Scientist: The target is a DUF1330 domain-containing protein from Gammaproteobacteria: MEQKTPAYFIFNVTIHDYEAIKPYQEKVSSTYKPYGGKALVLTNNFETIEGNPLQGHLVILQFEDIQQAHAWHGSKAYQEILPYREKASTTNAWLVEGIFTK

The starting binder is a nanobody: EVQLLESGGGEVQPGGSLRLSCAASGFTFSQQYMHWYRQAPGKQREWVSTITSNGTTYYASSVKGRFTISRDNAKNTLYLQMSSLRAEDTAVYYCAKEGVDRSKRGSEFYWGQGTLVTVKP

Computed backbone of the complex, before any changes:
């Protein structure tokens, strides 16, 4: 039995138009759940412990592995709603592999 | 506990001006994005304007150039200066902040009670 390393999509989103972002917000979870995606963090509330404050929204989505994360991001369902986020926000997104802790 | 209390609504003529205020408590106001929303009778609540924690402002296209959002972090108060008011601006105006919904795994808006703005036909 082969163990898989989890993968994380990390988004930092500055929303400029809260009306235009709505279709993305309403549908995005339905796009990642079929790929085993789970939202671990969705917040714009930060406590700065050290360094410069984090701005905008932080989103962390966990996937079972990096192949599922890529499959989600490239999926037709996600790509159809992505333009709503792109029009309504300035976003940085990162995909990283986690470490297996079990 | 988050509390948001709007004031400053009233009746005005078309082309008139009003200034709305929102007194905030129960959170670190200076660290939060703050928003104005409005709801006309029989319509969905709609976004009006946002001010970020560092003072950057954004506006819905329907109000851009006529409304000015601002904040006074020393007074924990959010403002909306409305000018060139039109009949379609008639609505209940809500002060809002985002927070984490611990029970539903998502962000949630906290709302004030609203203040009514009526622009006479």
């Amino acid at each position: 039995m082969e163990q898989k390393t989890p993968a994380y999509f990390i988004f930092n989103v500055t929303i400029h138009d809260y009306e235009a972002i709505k279709p993305y917000q309403e549908k995005v979870s339905s796009t990642y759940k079929p790929y085993g995606g789970k939202a671990l963090v969705l917040t714009n509330n930060f406590e700065t412990i050290e360094g410069n404050p984090l701005q905008g929204h932080l989103v962390i989505l966990q996937f079972e592995d990096i192949q599922q994360a890529h499959a989600w991001h490239g999926s037709k369902a996600y790509q159809e709603i992505l333009p709503y986020r792109e029009k309504a926000s300035t976003t940085n997104a990162w995909l990283v592999e986690g470490i297996f802790t079990k | 506990e988050v509390q948001l209390l709007e004031s400053g609504g009233g009746e005005v003529q078309p082309g008139g001006s009003l200034r709305l205020s929102c007194a905030a408590s129960g959170f670190t106001f200076s660290q939060q994005y703050m928003h104005w929303y409005r709801q006309a009778p029989g319509k969905q609540r709609e976004w009006v304007s946002t001010i970020t924690s560092n003072g950057t402002t954004y506006y819905a296209s329907s109000v851009k150039g006529r409304f000015t959002i601002s904040r006074d972090n020393a007074k924990n108060t959010l403002y909306l200066q409305m000018s060139s008011l039109r009949a379609e601006d008639t609505a209940v105006y809500y002060c809002a902040k985002e927070g984490v919904d611990r029970s539903k795994r998502g962000s949630e808006f906290y709302w004030g009670q609203g203040t009514l703005v009526t622009v006479k036909p």

Where do they meet?

Colleague: Numbering sequentially along each chain, binder H35, W47, T50 and F109 gather around target Y18, while binder E98 hydrogen-bonds to target Y18, N44 and H57. CDR1 and CDR2 also reach target H16, N45, Q55 and G56. The structures are modeled, so every effect on binding is a prediction rather than a measurement.

Scientist: With that nanobody as the template, is binding tighter or looser after F109Q?

Colleague: Much looser, in the prediction. This CDR3 phenylalanine rests against target Y18, and with glutamine there is no reliable bound pose. A flexible amide is probably a poor substitute for an aromatic face.

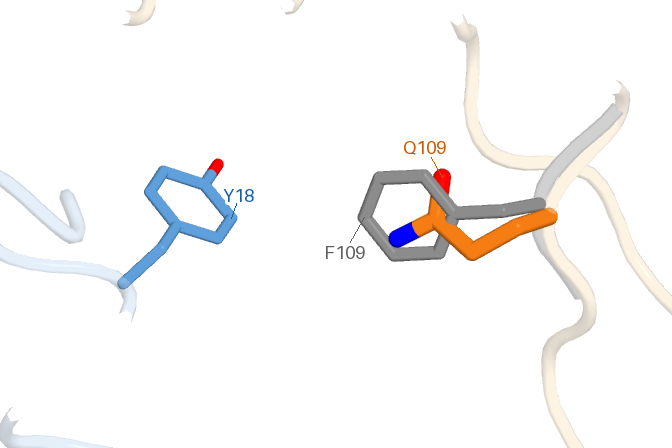
F109Q beside target Y18, with the old side chain gray, the new one orange and the target blue. Dashes in these pictures mark polar contacts in a single prediction; some don't hold up in repeat predictions, and the text doesn't count them.

Scientist: Before I put E108V on the order sheet, does it hurt binding?

Colleague: No, it's predicted to be essentially neutral. Neither residue at this CDR3 position keeps in contact with the target. A backbone hydrogen bond appears between binder W47 and target E19, but the template stays as it is.

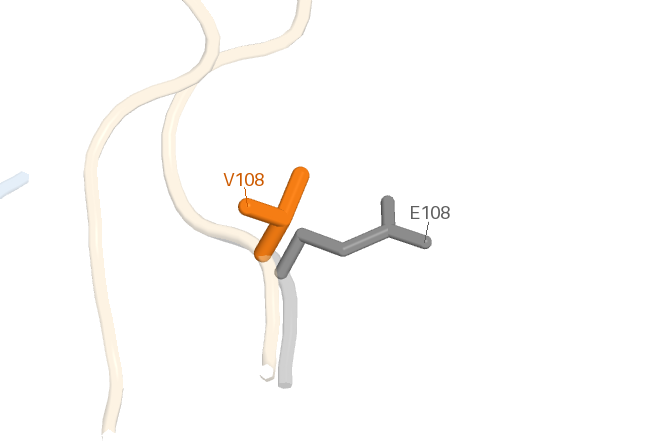
E108V, with no target residue close enough to draw.

Scientist: Does Y58T help or hurt?

Colleague: It hurts predicted binding badly. The CDR2 tyrosine lies against target H16, and the threonine variant has no dependable placement. Threonine may be too short to replace the ring.

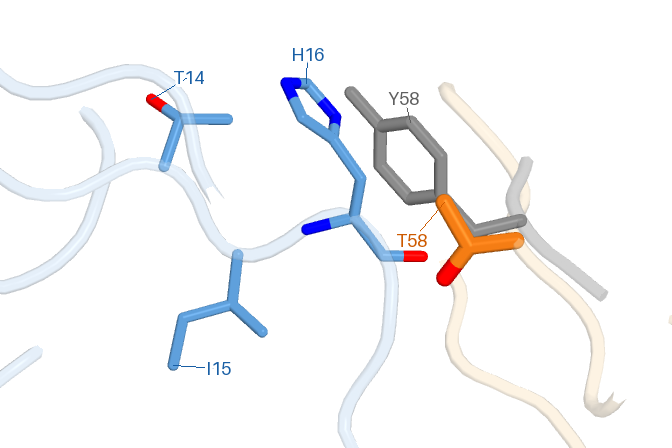
Y58T near target T14, I15 and H16.

Scientist: Tighter or looser with Y33R and S53H together?

Colleague: Far looser, as modeled. In CDR1, Y33 touches target G56 and hydrogen-bonds to its backbone, while S53 in CDR2 hydrogen-bonds to target Q55. With both replaced the pose becomes uncertain, and I can't blame either change alone.

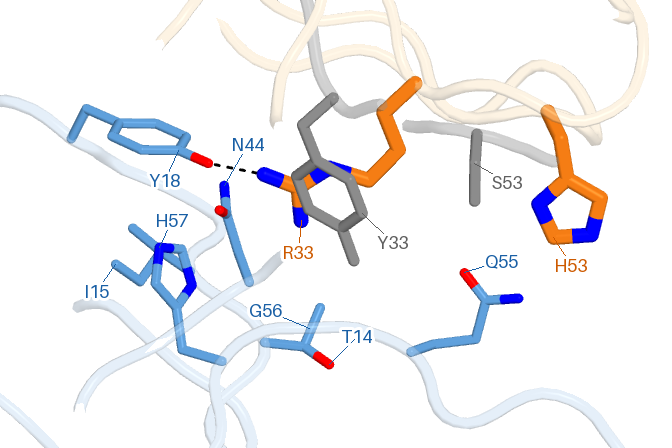
Y33R and S53H with target residues including N44, Q55, G56 and H57.

Scientist: Before I order Y58Q, does it hurt?

Colleague: Yes, binding is expected to suffer greatly. Glutamine reaches farther than threonine, yet it also yields no convincing complex. That suggests target H16 favors a broad ring over mere length.

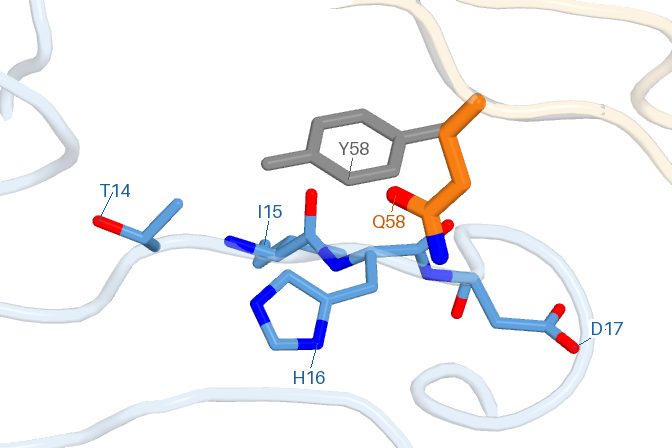
Y58Q laid onto the template's pose, near target T14, I15, H16 and D17.

Scientist: And does Y58S help or hurt?

Colleague: Hurts, by a large predicted margin. Serine keeps a hydroxyl but lacks the ring that meets target H16, and the docking is again unreliable. The ring seems to be what matters, and the template keeps Y58.

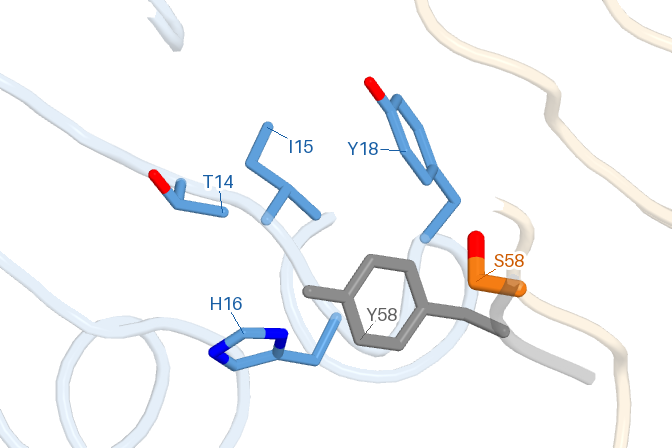
Y58S near target T14, I15, H16 and Y18.

Scientist: Tighter or looser after E98L?

Colleague: The prediction is far looser. This CDR3 glutamate links target Y18, N44 and H57 through hydrogen bonds. Leucine's side chain can't make them, which probably explains why no clear pose emerges.

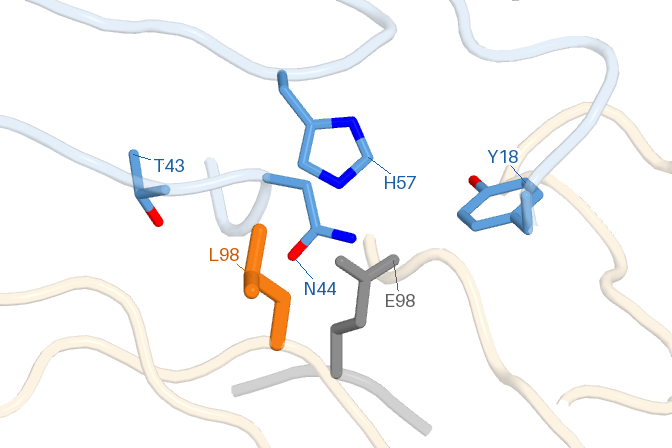
E98L among target Y18, T43, N44 and H57.

Scientist: If I order N54D, am I giving up binding?

Colleague: No, it computes as about the same. The CDR2 asparagine only grazes target Q55. Aspartate sits more fully against it, without evident benefit, so the template retains N54.

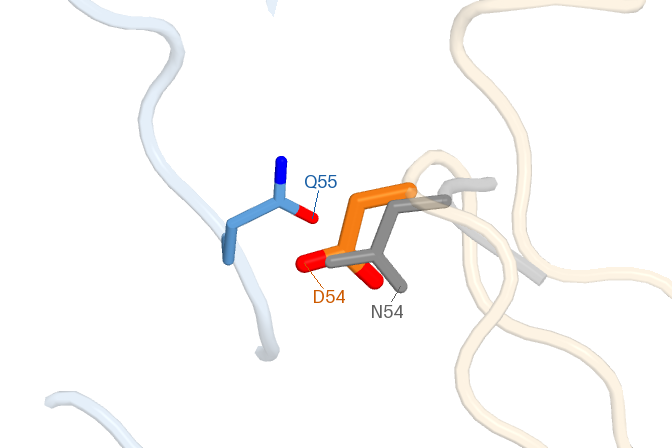
N54D beside target Q55.

Scientist: Does Q32S help or hurt?

Colleague: It helps predicted binding, and this variant becomes the template. The CDR1 glutamine touches and hydrogen-bonds to target N45, whereas serine has no lasting contact. Elsewhere, binder W47 gains a backbone hydrogen bond to target E19, and binder E98 settles against target Y18. Perhaps a smaller residue lets the rest seat better.

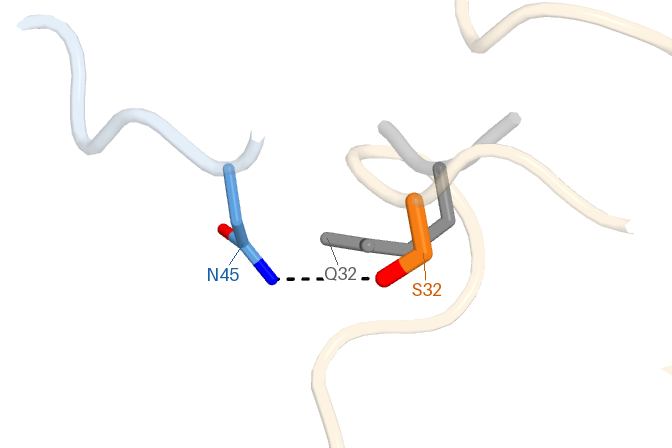
Q32S beside target N45.

Scientist: On that template, tighter or looser with E98F?

Colleague: Much looser, by the prediction. Glutamate now lies against target Y18 as well as making its hydrogen bonds. Phenylalanine could offer packing, but gives no trustworthy pose, so bulk apparently can't replace those bonds.

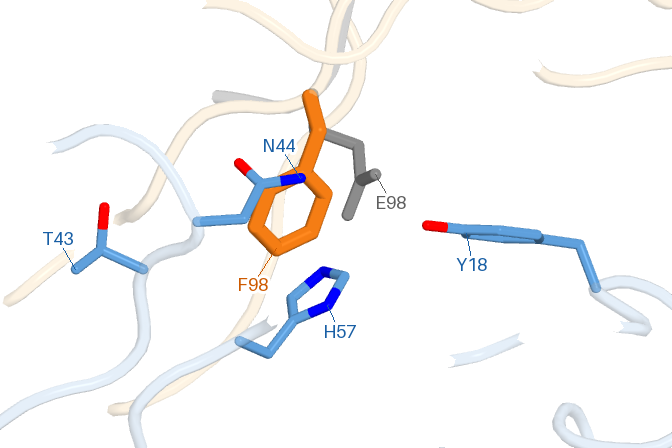
E98F laid onto the template's pose, with target Y18, T43, N44 and H57.

Scientist: Before N54T plus E98V goes on the order sheet, does the pair hurt?

Colleague: Yes, modeled binding suffers severely. In this template, binder N54 hydrogen-bonds to target Q55 and binder E98 holds its polar network. The variant can't be placed with confidence. I suspect the glutamate, given its other replacements, but the pair doesn't separate the effects.

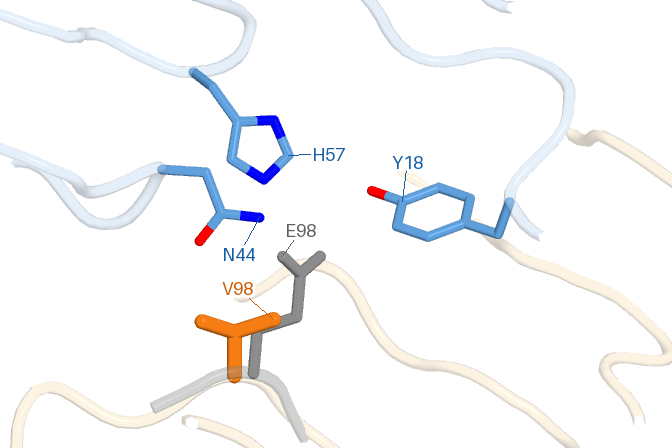
E98V laid onto the template's pose, with target Y18, N44 and H57.

Scientist: Does E98R help or hurt?

Colleague: It's predicted to hurt a great deal, leaving no settled pose. Arginine is polar, but it is longer, oppositely charged and donates hydrogen bonds where glutamate accepts them. Target Y18, N44 and H57 seem to favor an acceptor.

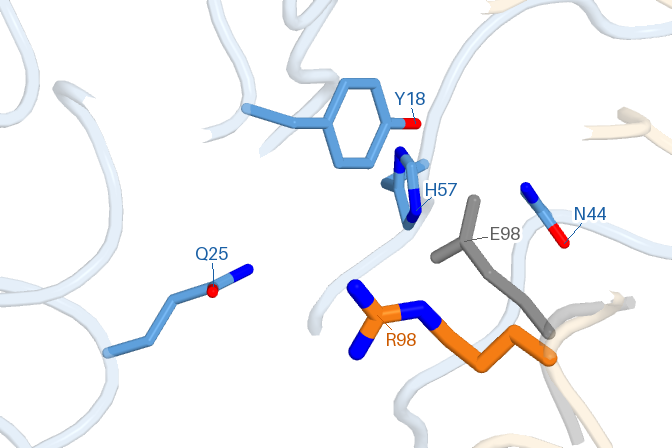
E98R laid onto the template's pose, with target Y18, Q25, N44 and H57.

Scientist: Tighter or looser after S32A?

Colleague: Neither, really, as computed. Alanine, like serine, has no persistent target contact, which fits small size mattering more than the hydroxyl. Binder D101 and K104 now touch target L42, with D101 adding a backbone-to-backbone hydrogen bond, but that brings no clear gain. The template keeps S32.

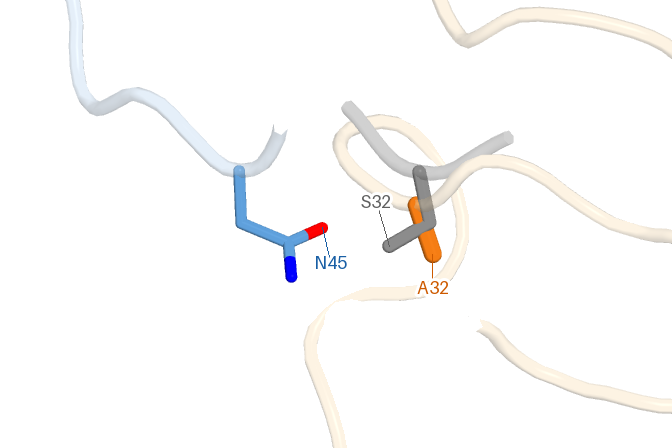
S32A beside target N45.

Scientist: Before I order Y33S, does it hurt?

Colleague: Yes, expected binding falls sharply. Here the tyrosine leans on target N44 and hydrogen-bonds to the backbone of target G56. Serine is probably too short to do both, and its complex is poorly defined.

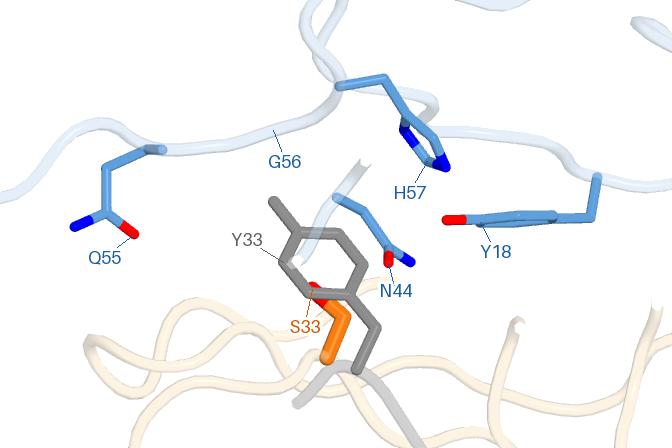
Y33S near target Y18, N44, Q55, G56 and H57.

Scientist: Does H35I help or hurt?

Colleague: Hurts heavily, in the prediction. This CDR1 histidine sits against target Y18, and isoleucine leaves the binding geometry unresolved. A branched side chain may fit badly in the space a flat ring fills.

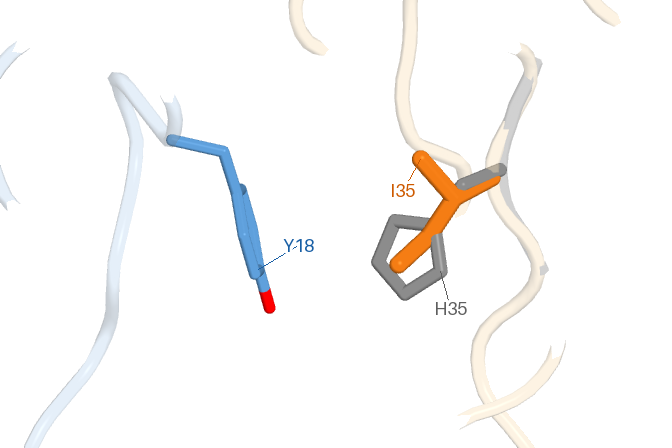
H35I laid onto the template's pose, beside target Y18.

Scientist: Tighter or looser with S53N and S107M?

Colleague: Predicted tighter, so both enter the template. Binder S53 only brushes target Q55 by now, and asparagine holds no consistent contact. In CDR3, S107 has no regular partner, while methionine reaches target L42 and T43. Added nonpolar packing is a plausible cause, though neither change is tested alone.

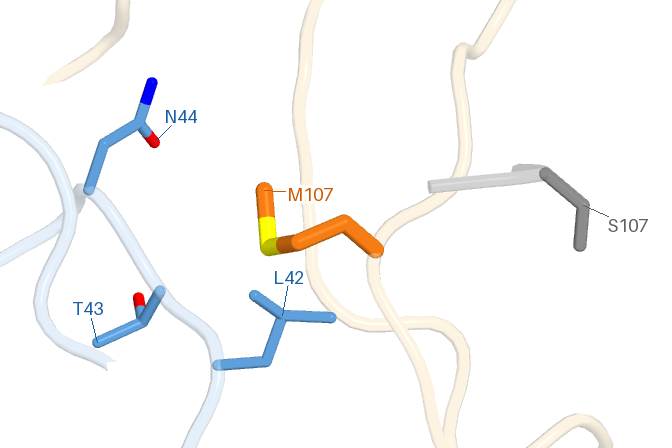
S107M near target L42, T43 and N44, with the old binder laid onto the new pose.

Scientist: Before I add G106E to the order, does it hurt?

Colleague: No, it actually helps modeled binding, and it joins the template. The CDR3 glycine just skims target L42. Glutamate touches and hydrogen-bonds to target S29 and forms a salt bridge with target K33, both on a helix. Binder Q31 also engages target N45, and binder R45 gains a backbone hydrogen bond to target K22. These gains apparently outweigh the losses: the hydrogen bonds from binder Y33 and N54 to target G56 and Q55, and binder M107's contact with target T43.

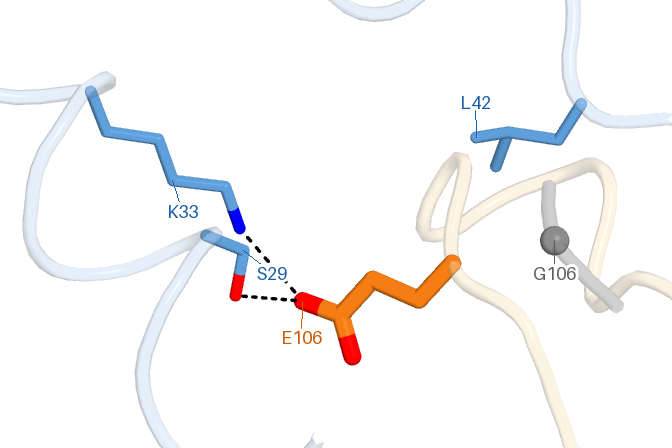
G106E with target S29, K33 and L42.

Scientist: Tighter or looser after N54Q with E98L?

Colleague: Far looser is the prediction, so the template stands. Binder N54 now scarcely meets target Q55, while binder E98 still bonds to target Y18, N44 and H57. The variant has no credible pose. E98L is the likelier cause, since it is damaging by itself in the starting nanobody.

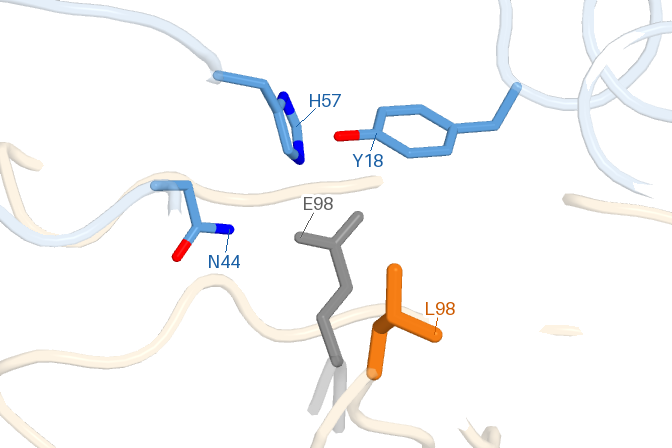
E98L laid onto the template's pose, with target Y18, N44 and H57.

Scientist: Which variant comes out best overall?

Colleague: The one carrying Q32S, S53N, G106E and S107M, predicted to bind far better than the start: EVQLLESGGGEVQPGGSLRLSCAASGFTFSQSYMHWYRQAPGKQREWVSTITNNGTTYYASSVKGRFTISRDNAKNTLYLQMSSLRAEDTAVYYCAKEGVDRSKREMEFYWGQGTLVTVKP

Its interface is modeled with confidence. In it, binder N53 hydrogen-bonds to the backbone of target N44, and binder V100 joins M107 against target L42. Binder R105 bonds to the backbone of target A39, though it also sits near the like charge of target K38.

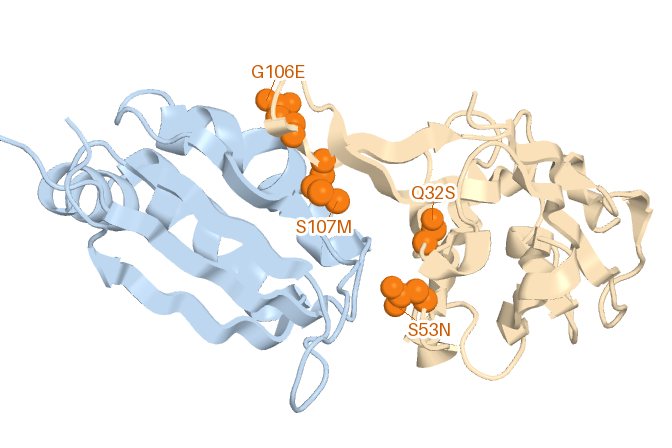
The whole final complex, with the target pale blue, the binder pale orange and the side chains that differ from the start as orange spheres.

Scientist: So what does this target want from a binder?

Colleague: The predictions favor glutamate at binder position 98, hydrogen-bonding to target Y18, N44 and H57. Around it they favor rings: binder H35 and F109 against target Y18, binder Y58 against target H16, and binder Y33 against target N44 and H57. Toward the edges, they prefer a small residue at binder position 32 and glutamate at 106, facing target S29 and K33. Binder M107 against target L42 is favored too, though only assessed together with N53. They argue against trading those rings for the small, branched or flexible side chains tried, and against putting a hydrophobic or positive residue in place of binder E98.